The target is small ribosomal subunit protein bS6 from Bartonella quintana.

Target sequence: MALYEHIFLARQDIAPQQVDELLSLYKSVIEAHGGKVGRVENWGLRPLAYRIRKNRKAYYVLINIDAPATAIAEVERQMHINEDILRYMTVRVEKHEKEKSAMFSRLDRNGHIGLDEERSRSSRRQREDVIEGVEL

Starting nanobody, numbered sequentially along its chain: EVQLVESGGGLVQPGRSLTLSCAASGFTVIFVAMGWYRQAPGKQRELVAAIFDELTYYADSVKGRFTISRDNAKNSIYLQMNSLRPEDTALYYCARDPSGGYSGGDTVWGQGTQVTVSS

Predicted structure:
Amino acid sequence: MALYEHIFLARQDIAPQQVDELLSLYKSVIEAHGGKVGRVENWGLRPLAYRIRKNRKAYYVLINIDAPATAIAEVERQMHINEDILRYMTVRVEKHEKEKSAMFSRLDRNGHIGLDEERSRSSRRQREDVIEGVEL
Amino acid sequence: EVQLVESGGGLVQPGRSLTLSCAASGFTVIFVAMGWYRQAPGKQRELVAAIFDELTYYADSVKGRFTISRDNAKNSIYLQMNSLRPEDTALYYCARDPSGGYSGGDTVWGQGTQVTVSS
Repeated sequence: MALYEHIFLARQDIAPQQVDELLSLYKSVIEAHGGKVGRVENWGLRPLAYRIRKNRKAYYVLINIDAPATAIAEVERQMHINEDILRYMTVRVEKHEKEKSAMFSRLDRNGHIGLDEERSRSSRRQREDVIEGVEL
Repeated sequence: EVQLVESGGGLVQPGRSLTLSCAASGFTVIFVAMGWYRQAPGKQRELVAAIFDELTYYADSVKGRFTISRDNAKNSIYLQMNSLRPEDTALYYCARDPSGGYSGGDTVWGQGTQVTVSS
């Protein structure tokens, strides 16, 4: 038994319900080999860094797994031959933190855009109160 | 053939920086998962950082201090190590498919490059 975090990428043109079916399938495979699936993070359809088999986007699903290595091997074998799966990666971890599946992370820069927009409103060019009365 | 060659290790003082490089041949680094492992004397090998597509992973002990990157033109990955501490002393390995691989063991390892942090 070992702890893993796993991510798989599914092709862009399947329905979200089909992604859930894939997840259920692989969960069943893990359980059949004496493992269990912890927290699942479904990140939805997101852009790829490069095209994979003519896909420019993929469904990203991240899974926390506690299982024998044989369960991981079988899941990866089935993913390898499944045409709906574009890529996958499993990483073994030394400890199982509080069901946290944040081993792989992405930066979402949308929140930072708002701060930069504040700077683009530089509308303080109004300086006109030059008092020449000093002598002037 | 598939090979990984690490470089850039050395002896540095605490608080300094070091950049490790890993040149890959026999495959293209952007199409696979790549990672850095380290092994301190008497300890098990541990995953330090990994990169796959636009995803990155960092072990909690190095998060915020280490940065993994790749250069597609040079077919290489790098580990920028900042604010180095004595506990970062280890042999650092570049790896392809750090998940432990295949039912037939597909992780490819480099030879390792030594990083020693001491005053």

All structures and changes in binding described here are predicted, and none is measured.

## Design 1: D53W

D53W, in CDR2, is predicted to be damaging relative to the starting nanobody, the initial reference. Asp53 hydrogen-bonds to target Tyr60, whereas the tryptophan design cannot be placed reliably on the target. A bulky ring is probably a poor substitute for the small polar group.

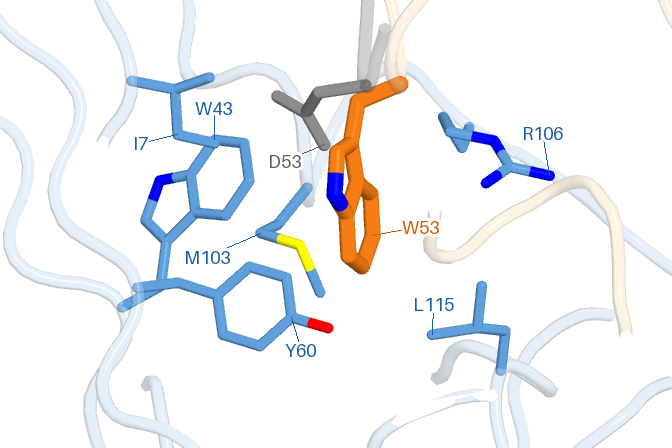
D53W near target Trp43, Tyr60 and Met103, with the old binder overlaid on the new pose, the old side chain gray, the new one orange and target residues blue. These views use one predicted model apiece and draw its polar contacts as dashes; only those that persist from model to model count as bonds in the text.

## Design 2: I30G

The CDR1 replacement I30G is expected to reduce affinity. Ile30 hydrogen-bonds to target Tyr50 through its backbone, which glycine could also do, yet no dependable pose emerges. Added loop flexibility is a possible cause.

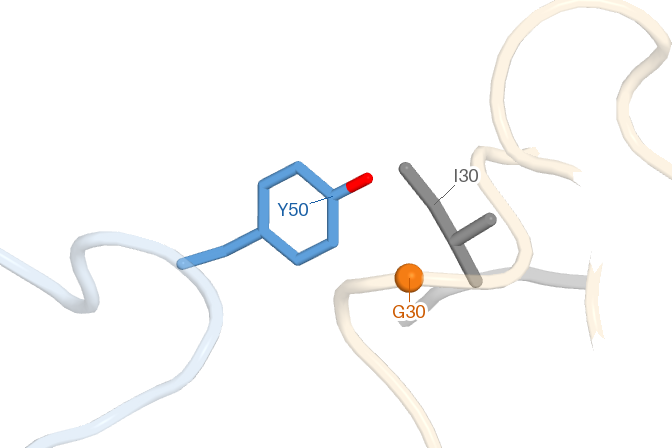
I30G beside target Tyr50.

## Design 3: F52E

With F52E in CDR2, the modelled interface deteriorates. Phe52 rests against target Ile7, Leu9, Arg87 and Met89, while glutamate leaves the binding mode uncertain. This largely nonpolar patch probably disfavors a buried charge.

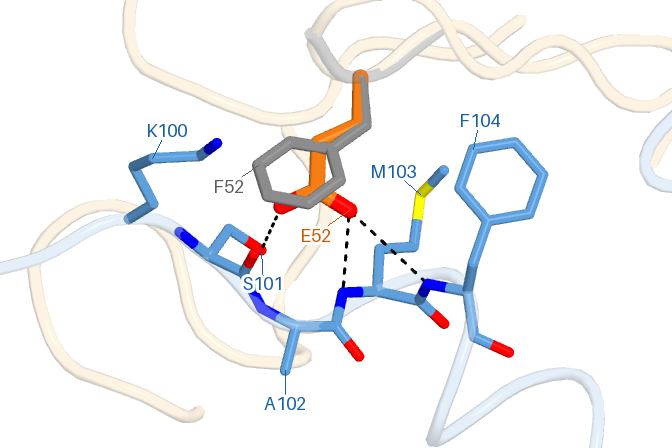
F52E, overlaid in the new pose, near target Lys100, Met103 and Phe104.

## Design 4: L55E

L55E, also in CDR2, is predicted to be damaging, so the start remains the reference. Leu55 lies against target Trp43, Tyr60, Phe104 and Arg106. Glutamate yields no convincing complex, plausibly because it is a poor partner for those aromatic rings.

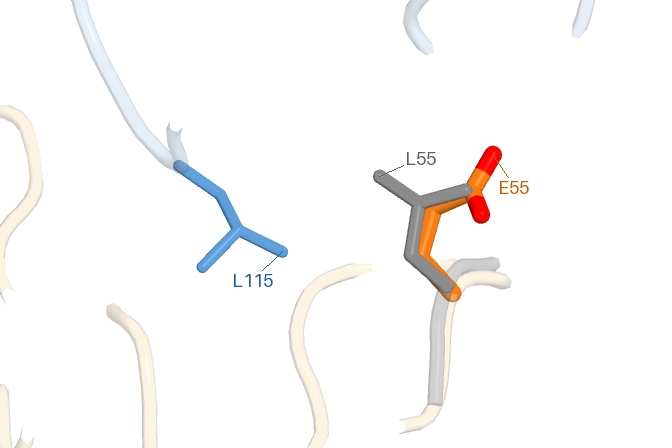
L55E, overlaid in the new pose, near target Leu115.

## Design 5: F52L+L55Y

F52L+L55Y is expected to enhance affinity and becomes the reference. In a shifted pose, Leu52 keeps target Arg87 and Met89, adds Tyr88 and gives up Ile7 and Leu9. Tyr55 leaves the former leucine's partners for target Ile7, Leu62, Met89 and Met103, and hydrogen-bonds to Glu5.

Tyrosine seems well suited to a nonpolar surface bordered by an acid, although neither replacement can be credited separately.

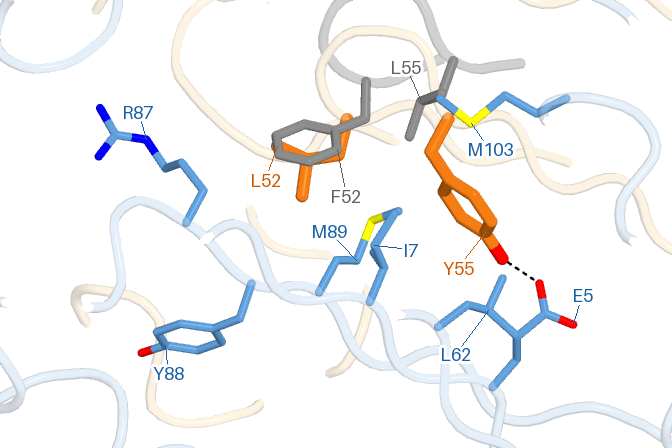
F52L+L55Y among target Glu5, Ile7, Leu62, Arg87, Tyr88 and Met89.

## Design 6: A50S+S103L

The modelled interface deteriorates sharply with A50S+S103L. In the reference, Ala50 in CDR2 sits against target Met89, and Ser103 in CDR3 only grazes target Glu76. The new design has no reliable placement. A hydroxyl beside the methionine or an exposed leucine could be responsible.

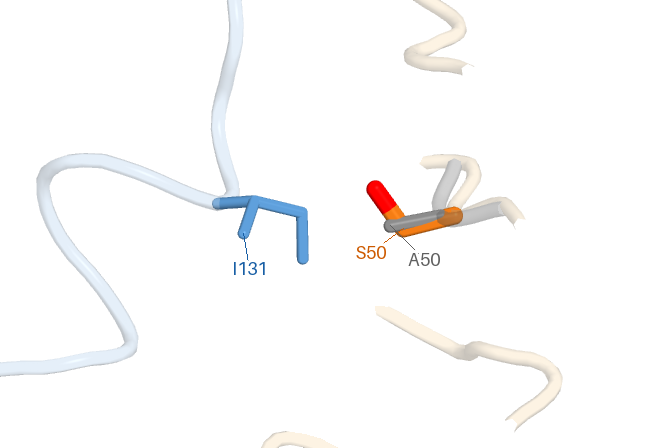
A50S, overlaid in the new pose, near target Ile131.

## Design 7: Y57R

Y57R, in CDR2, is predicted to be advantageous and is carried forward. Tyr57 leans on target Val91 and Val93, whereas Arg57 forms salt bridges with target Glu5 and Glu97. Binder Tyr55 also gains contact with target Trp43. A long, positive side chain appears to complement this acidic region.

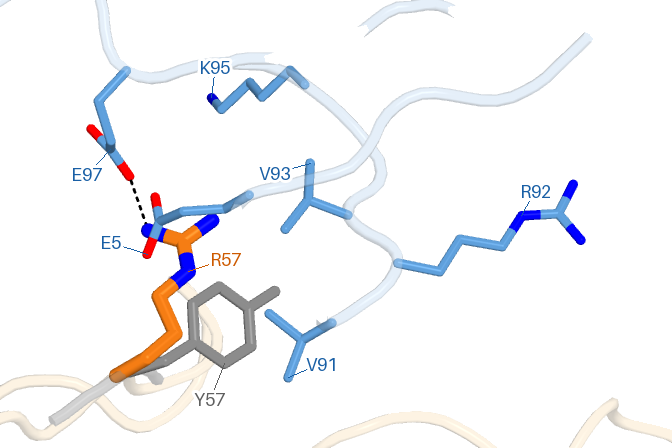
Y57R with target Glu5, Val91, Val93 and Glu97.

## Design 8: G100M

The CDR3 replacement G100M is predicted to be tolerated, with no clear gain, and is not kept. Gly100 just brushes target Thr90, while methionine reaches target Tyr4, Val91 and Arg92. Binder Asp60 loses its salt bridge to target Lys95, which may offset the added packing.

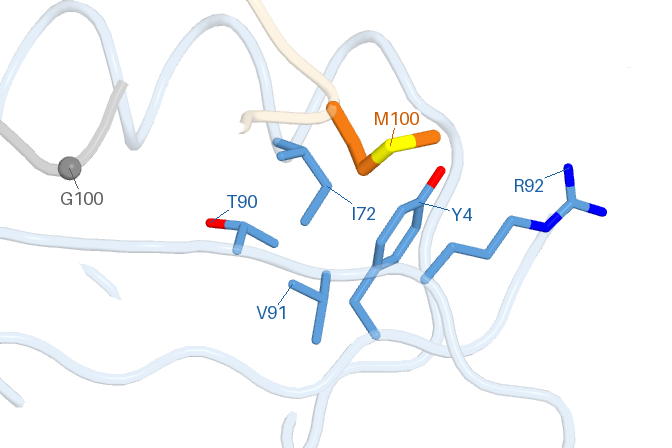
G100M, overlaid in the new pose, with target Tyr4, Val91 and Arg92.

## Design 9: S103P

S103P leaves predicted affinity about the same, and the reference stands. Serine's marginal contact with target His80 gives way to equally marginal ones with Ala69 and Ala73, suggesting that this CDR3 position contributes little directly.

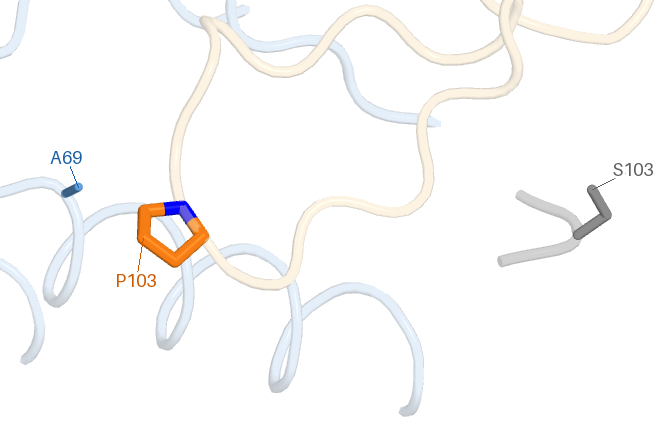
S103P, overlaid in the new pose, near target Ala69.

## Design 10: E54L

With E54L in CDR2, the modelled interface improves slightly, making this the reference. Glu54 contacts target Ala49 and Met103; after a shift in pose, leucine retains only Ala49. Removing a charge from the interface may help, but the contacts offer no clear explanation.

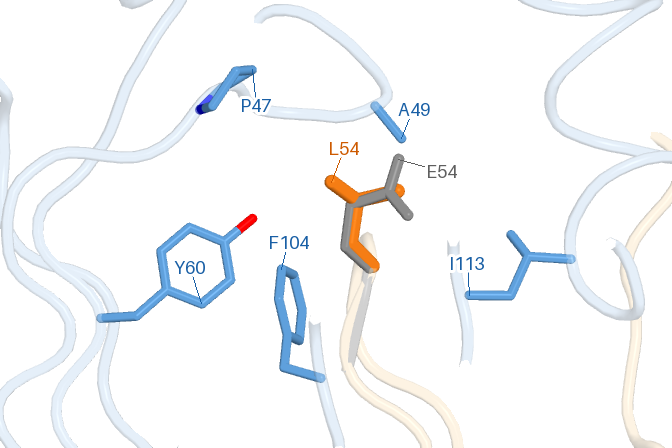
E54L, overlaid in the new pose, with target Pro47, Ala49 and Tyr60.

## Design 11: T28D+Y102E

T28D+Y102E is predicted to be tolerated, without enough effect to be retained. Position 28 in CDR1 has no persistent target contact before or after. In CDR3, Tyr102 skims target Glu76 and Tyr88, and glutamate finds no steady partner. Although the pose moves, both acids probably stay in solvent.

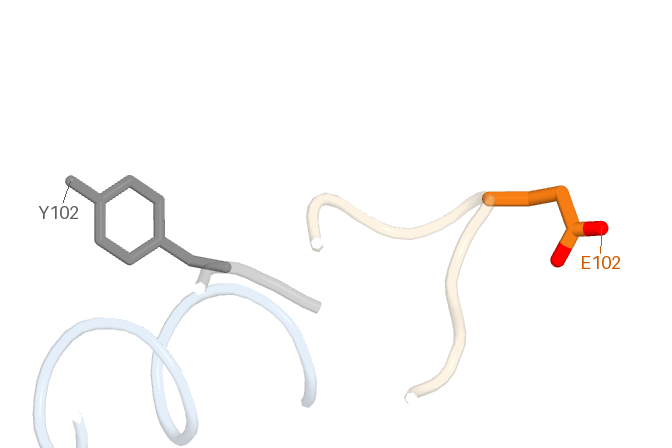
Y102E, overlaid in the new pose, with no target residue close enough to draw.

## Design 12: F31D

F31D, in CDR1, is expected to leave affinity essentially unchanged, so the reference keeps Phe31. The backbone hydrogen bond to target Arg87 survives, while the ring's contact with target Val130 disappears. Other contacts come and go as the pose shifts, and the ring appears dispensable.

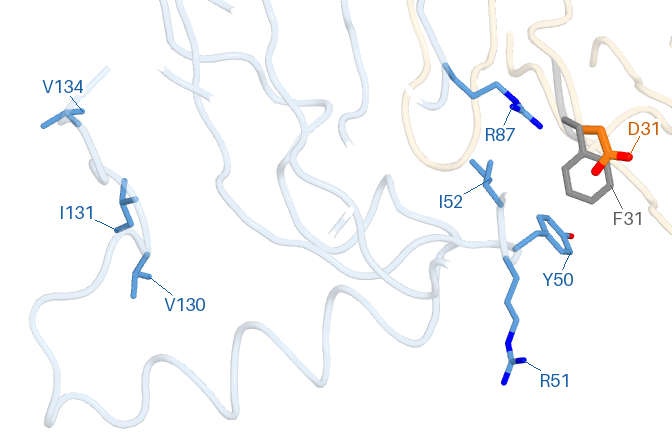
F31D near target Tyr50, Arg87 and Val130.

## Design 13: L52W

L52W is predicted to be severely damaging. Tryptophan retains leucine's contacts with target Arg87, Tyr88 and Met89 and adds Ile7, Leu9 and Glu118. However, the pose changes: binder Ala33 and Ala50 leave target Met89, and framework Leu47 leaves target Val91. The large ring seems to gain its own contacts by prying its neighbours away.

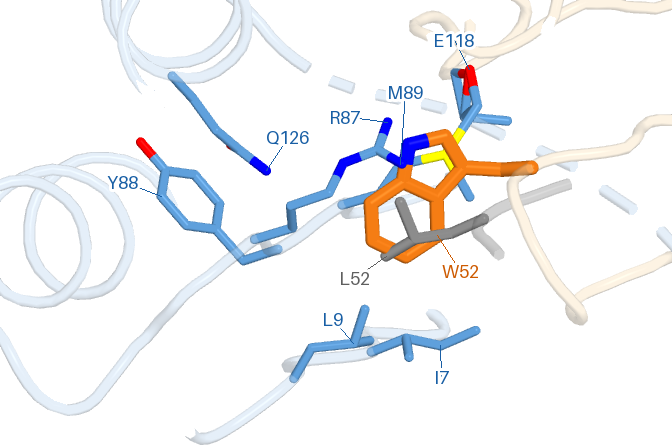
L52W among target Ile7, Leu9, Arg87, Tyr88 and Met89.

## Design 14: F31D+Y55I

F31D+Y55I is expected to reduce affinity greatly. Asp31 preserves the backbone bond to target Arg87. Ile55 touches target Ile7, Tyr60 and Met103, but lacks tyrosine's hydrogen bond to Glu5 and its packing against Trp43, Leu62 and Met89. Because F31D alone is roughly neutral, losing Tyr55 is the likely cause.

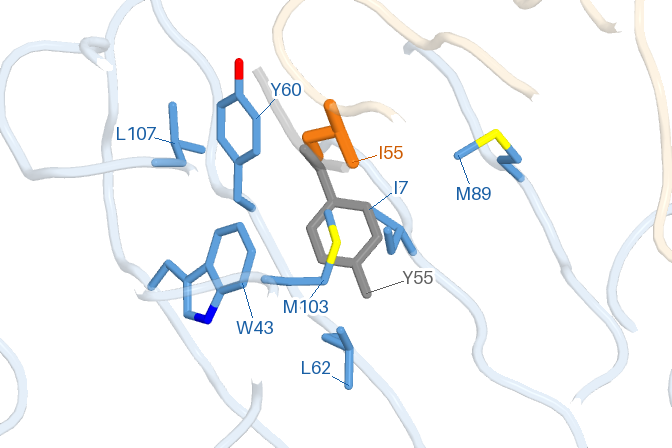
Y55I with target Ile7, Trp43, Tyr60, Leu62 and Met103.

## Design 15: F31D+L54A

The modelled interface improves with F31D+L54A, and both replacements enter the reference. In the adjusted pose, Asp31 adds a salt bridge to its backbone bond with target Arg87, and position 54 moves from target Ala49 to Tyr60.

F31D alone gives neither that bridge nor a gain. The smaller alanine may therefore let the loops settle where the aspartate can reach the arginine, though L54A is not tested by itself.

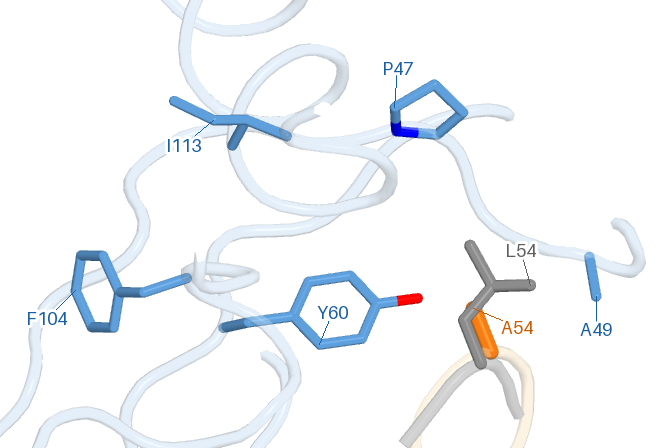
L54A near target Pro47, Ala49 and Tyr60.

## Design 16: A33F

A33F, in CDR1, is predicted to be strongly damaging. Phenylalanine keeps alanine's contact with target Met89 and extends to Val91, but the binder shifts and its Ser99 loses a hydrogen bond to target Glu76. There is probably too little room here for a ring.

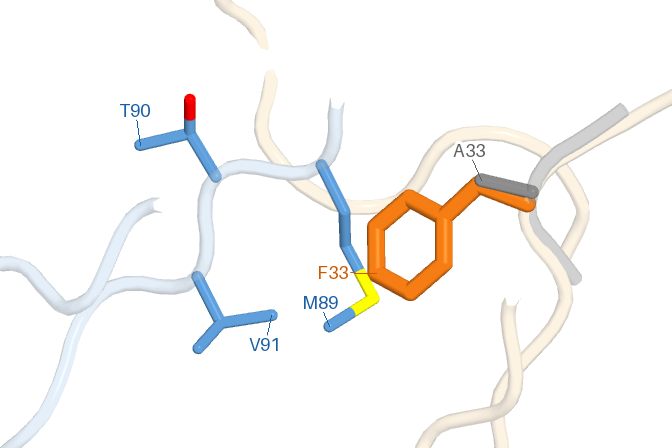
A33F against target Met89, Thr90 and Val91.

## Design 17: D53V

D53V is expected to reduce affinity. Asp53 nestles against target Leu48 and Ala49 and hydrogen-bonds to Tyr60 and the backbone of Ala49 and Tyr50. Valine, in an altered pose, touches target Leu9, Tyr50 and Ile52. That nonpolar contact apparently cannot repay the lost hydrogen bonds.

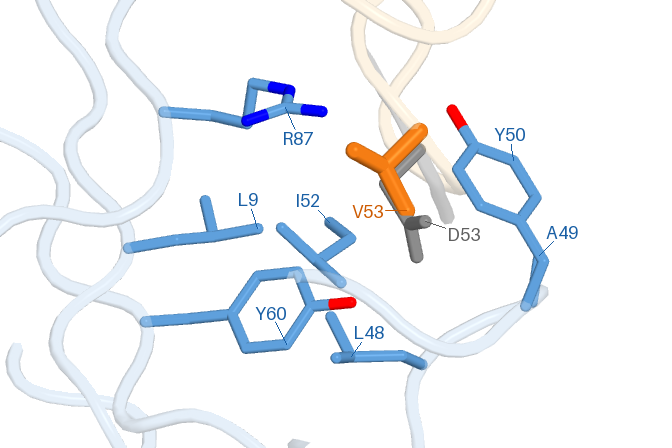
D53V with target Leu9, Ala49, Tyr50, Ile52 and Tyr60.

## Design 18: I30R+A54K

The modelled interface deteriorates with I30R+A54K. Arg30 stays against target Tyr50, as isoleucine does. Lys54 exchanges target Tyr60 for Ala49 and a hydrogen bond to the Pro47 backbone.

As the pose moves, binder Asp31 loses its bridge to target Arg87, and binder Asp53 its bond to target Tyr50. Either the added bulk or the positive charges could disturb these aspartates, and the two replacements' effects cannot be separated.

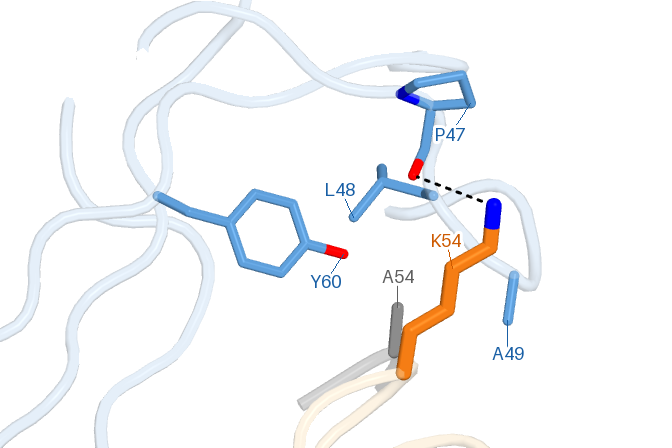
A54K beside target Pro47, Leu48, Ala49 and Tyr60.

## Design 19: D53M+R57H

D53M+R57H is predicted to be highly damaging. Met53 lies against target Leu48, Ala49, Ile52 and Tyr60 without aspartate's hydrogen bonds. His57 contacts target Val91 in place of arginine's salt bridge to Glu5. The pose shifts, and binder Asp31 also loses its bridge to target Arg87. The combined loss of polar anchors probably explains the large decline.

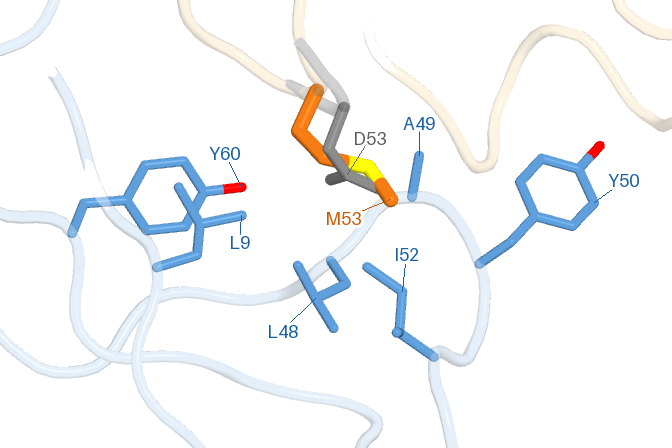
D53M among target Leu48, Ala49, Ile52 and Tyr60.

## The best design

Design 15 is the best overall, and its predicted binding is far better than the start's. Its net replacements are F31D+F52L+E54A+L55Y+Y57R.

Final sequence: EVQLVESGGGLVQPGRSLTLSCAASGFTVIDVAMGWYRQAPGKQRELVAAILDAYTRYADSVKGRFTISRDNAKNSIYLQMNSLRPEDTALYYCARDPSGGYSGGDTVWGQGTQVTVSS

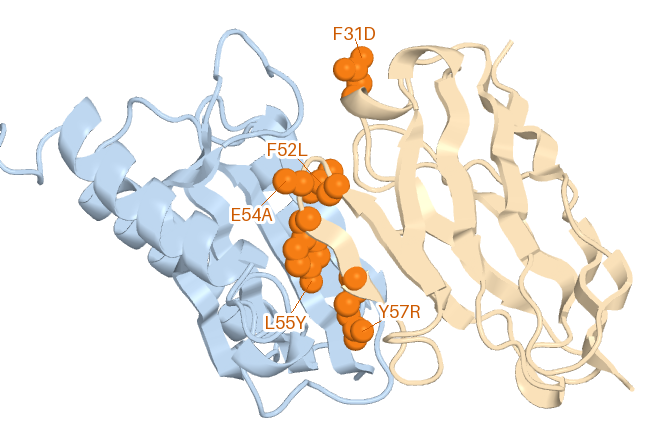
The final complex, with the target pale blue, the binder pale orange and side chains that differ from the start as orange spheres.

## What this target wants

The predictions favor a binder whose CDR2 covers the target's nonpolar strand surface around Ile7, Leu62 and Met89, with polar anchors at the margins. On the binder, position 55 favors tyrosine, which combines packing with a hydrogen bond to target Glu5. Alongside it, leucine fits at 52, the small Ala33 and Ala50 sit close against target Met89, and framework Leu47 covers target Val91.

The favored anchors are binder Asp53 for target Tyr60 and the Ala49–Tyr50 backbone, binder Arg57 for target Glu5, and binder Asp31, when paired with Ala54, for target Arg87. In CDR3, Ser99 adds a hydrogen bond to target Glu76.

The predictions argue against tryptophan at binder position 52, phenylalanine at 33, glutamate at 52 or 55, isoleucine at 55, hydrophobic replacements for Asp53 and glycine at 30. The replacements tried at 28, 100, 102 and 103 bring no predicted benefit. Extra contacts from a larger side chain are not favored when they displace the packing and hydrogen bonds around it.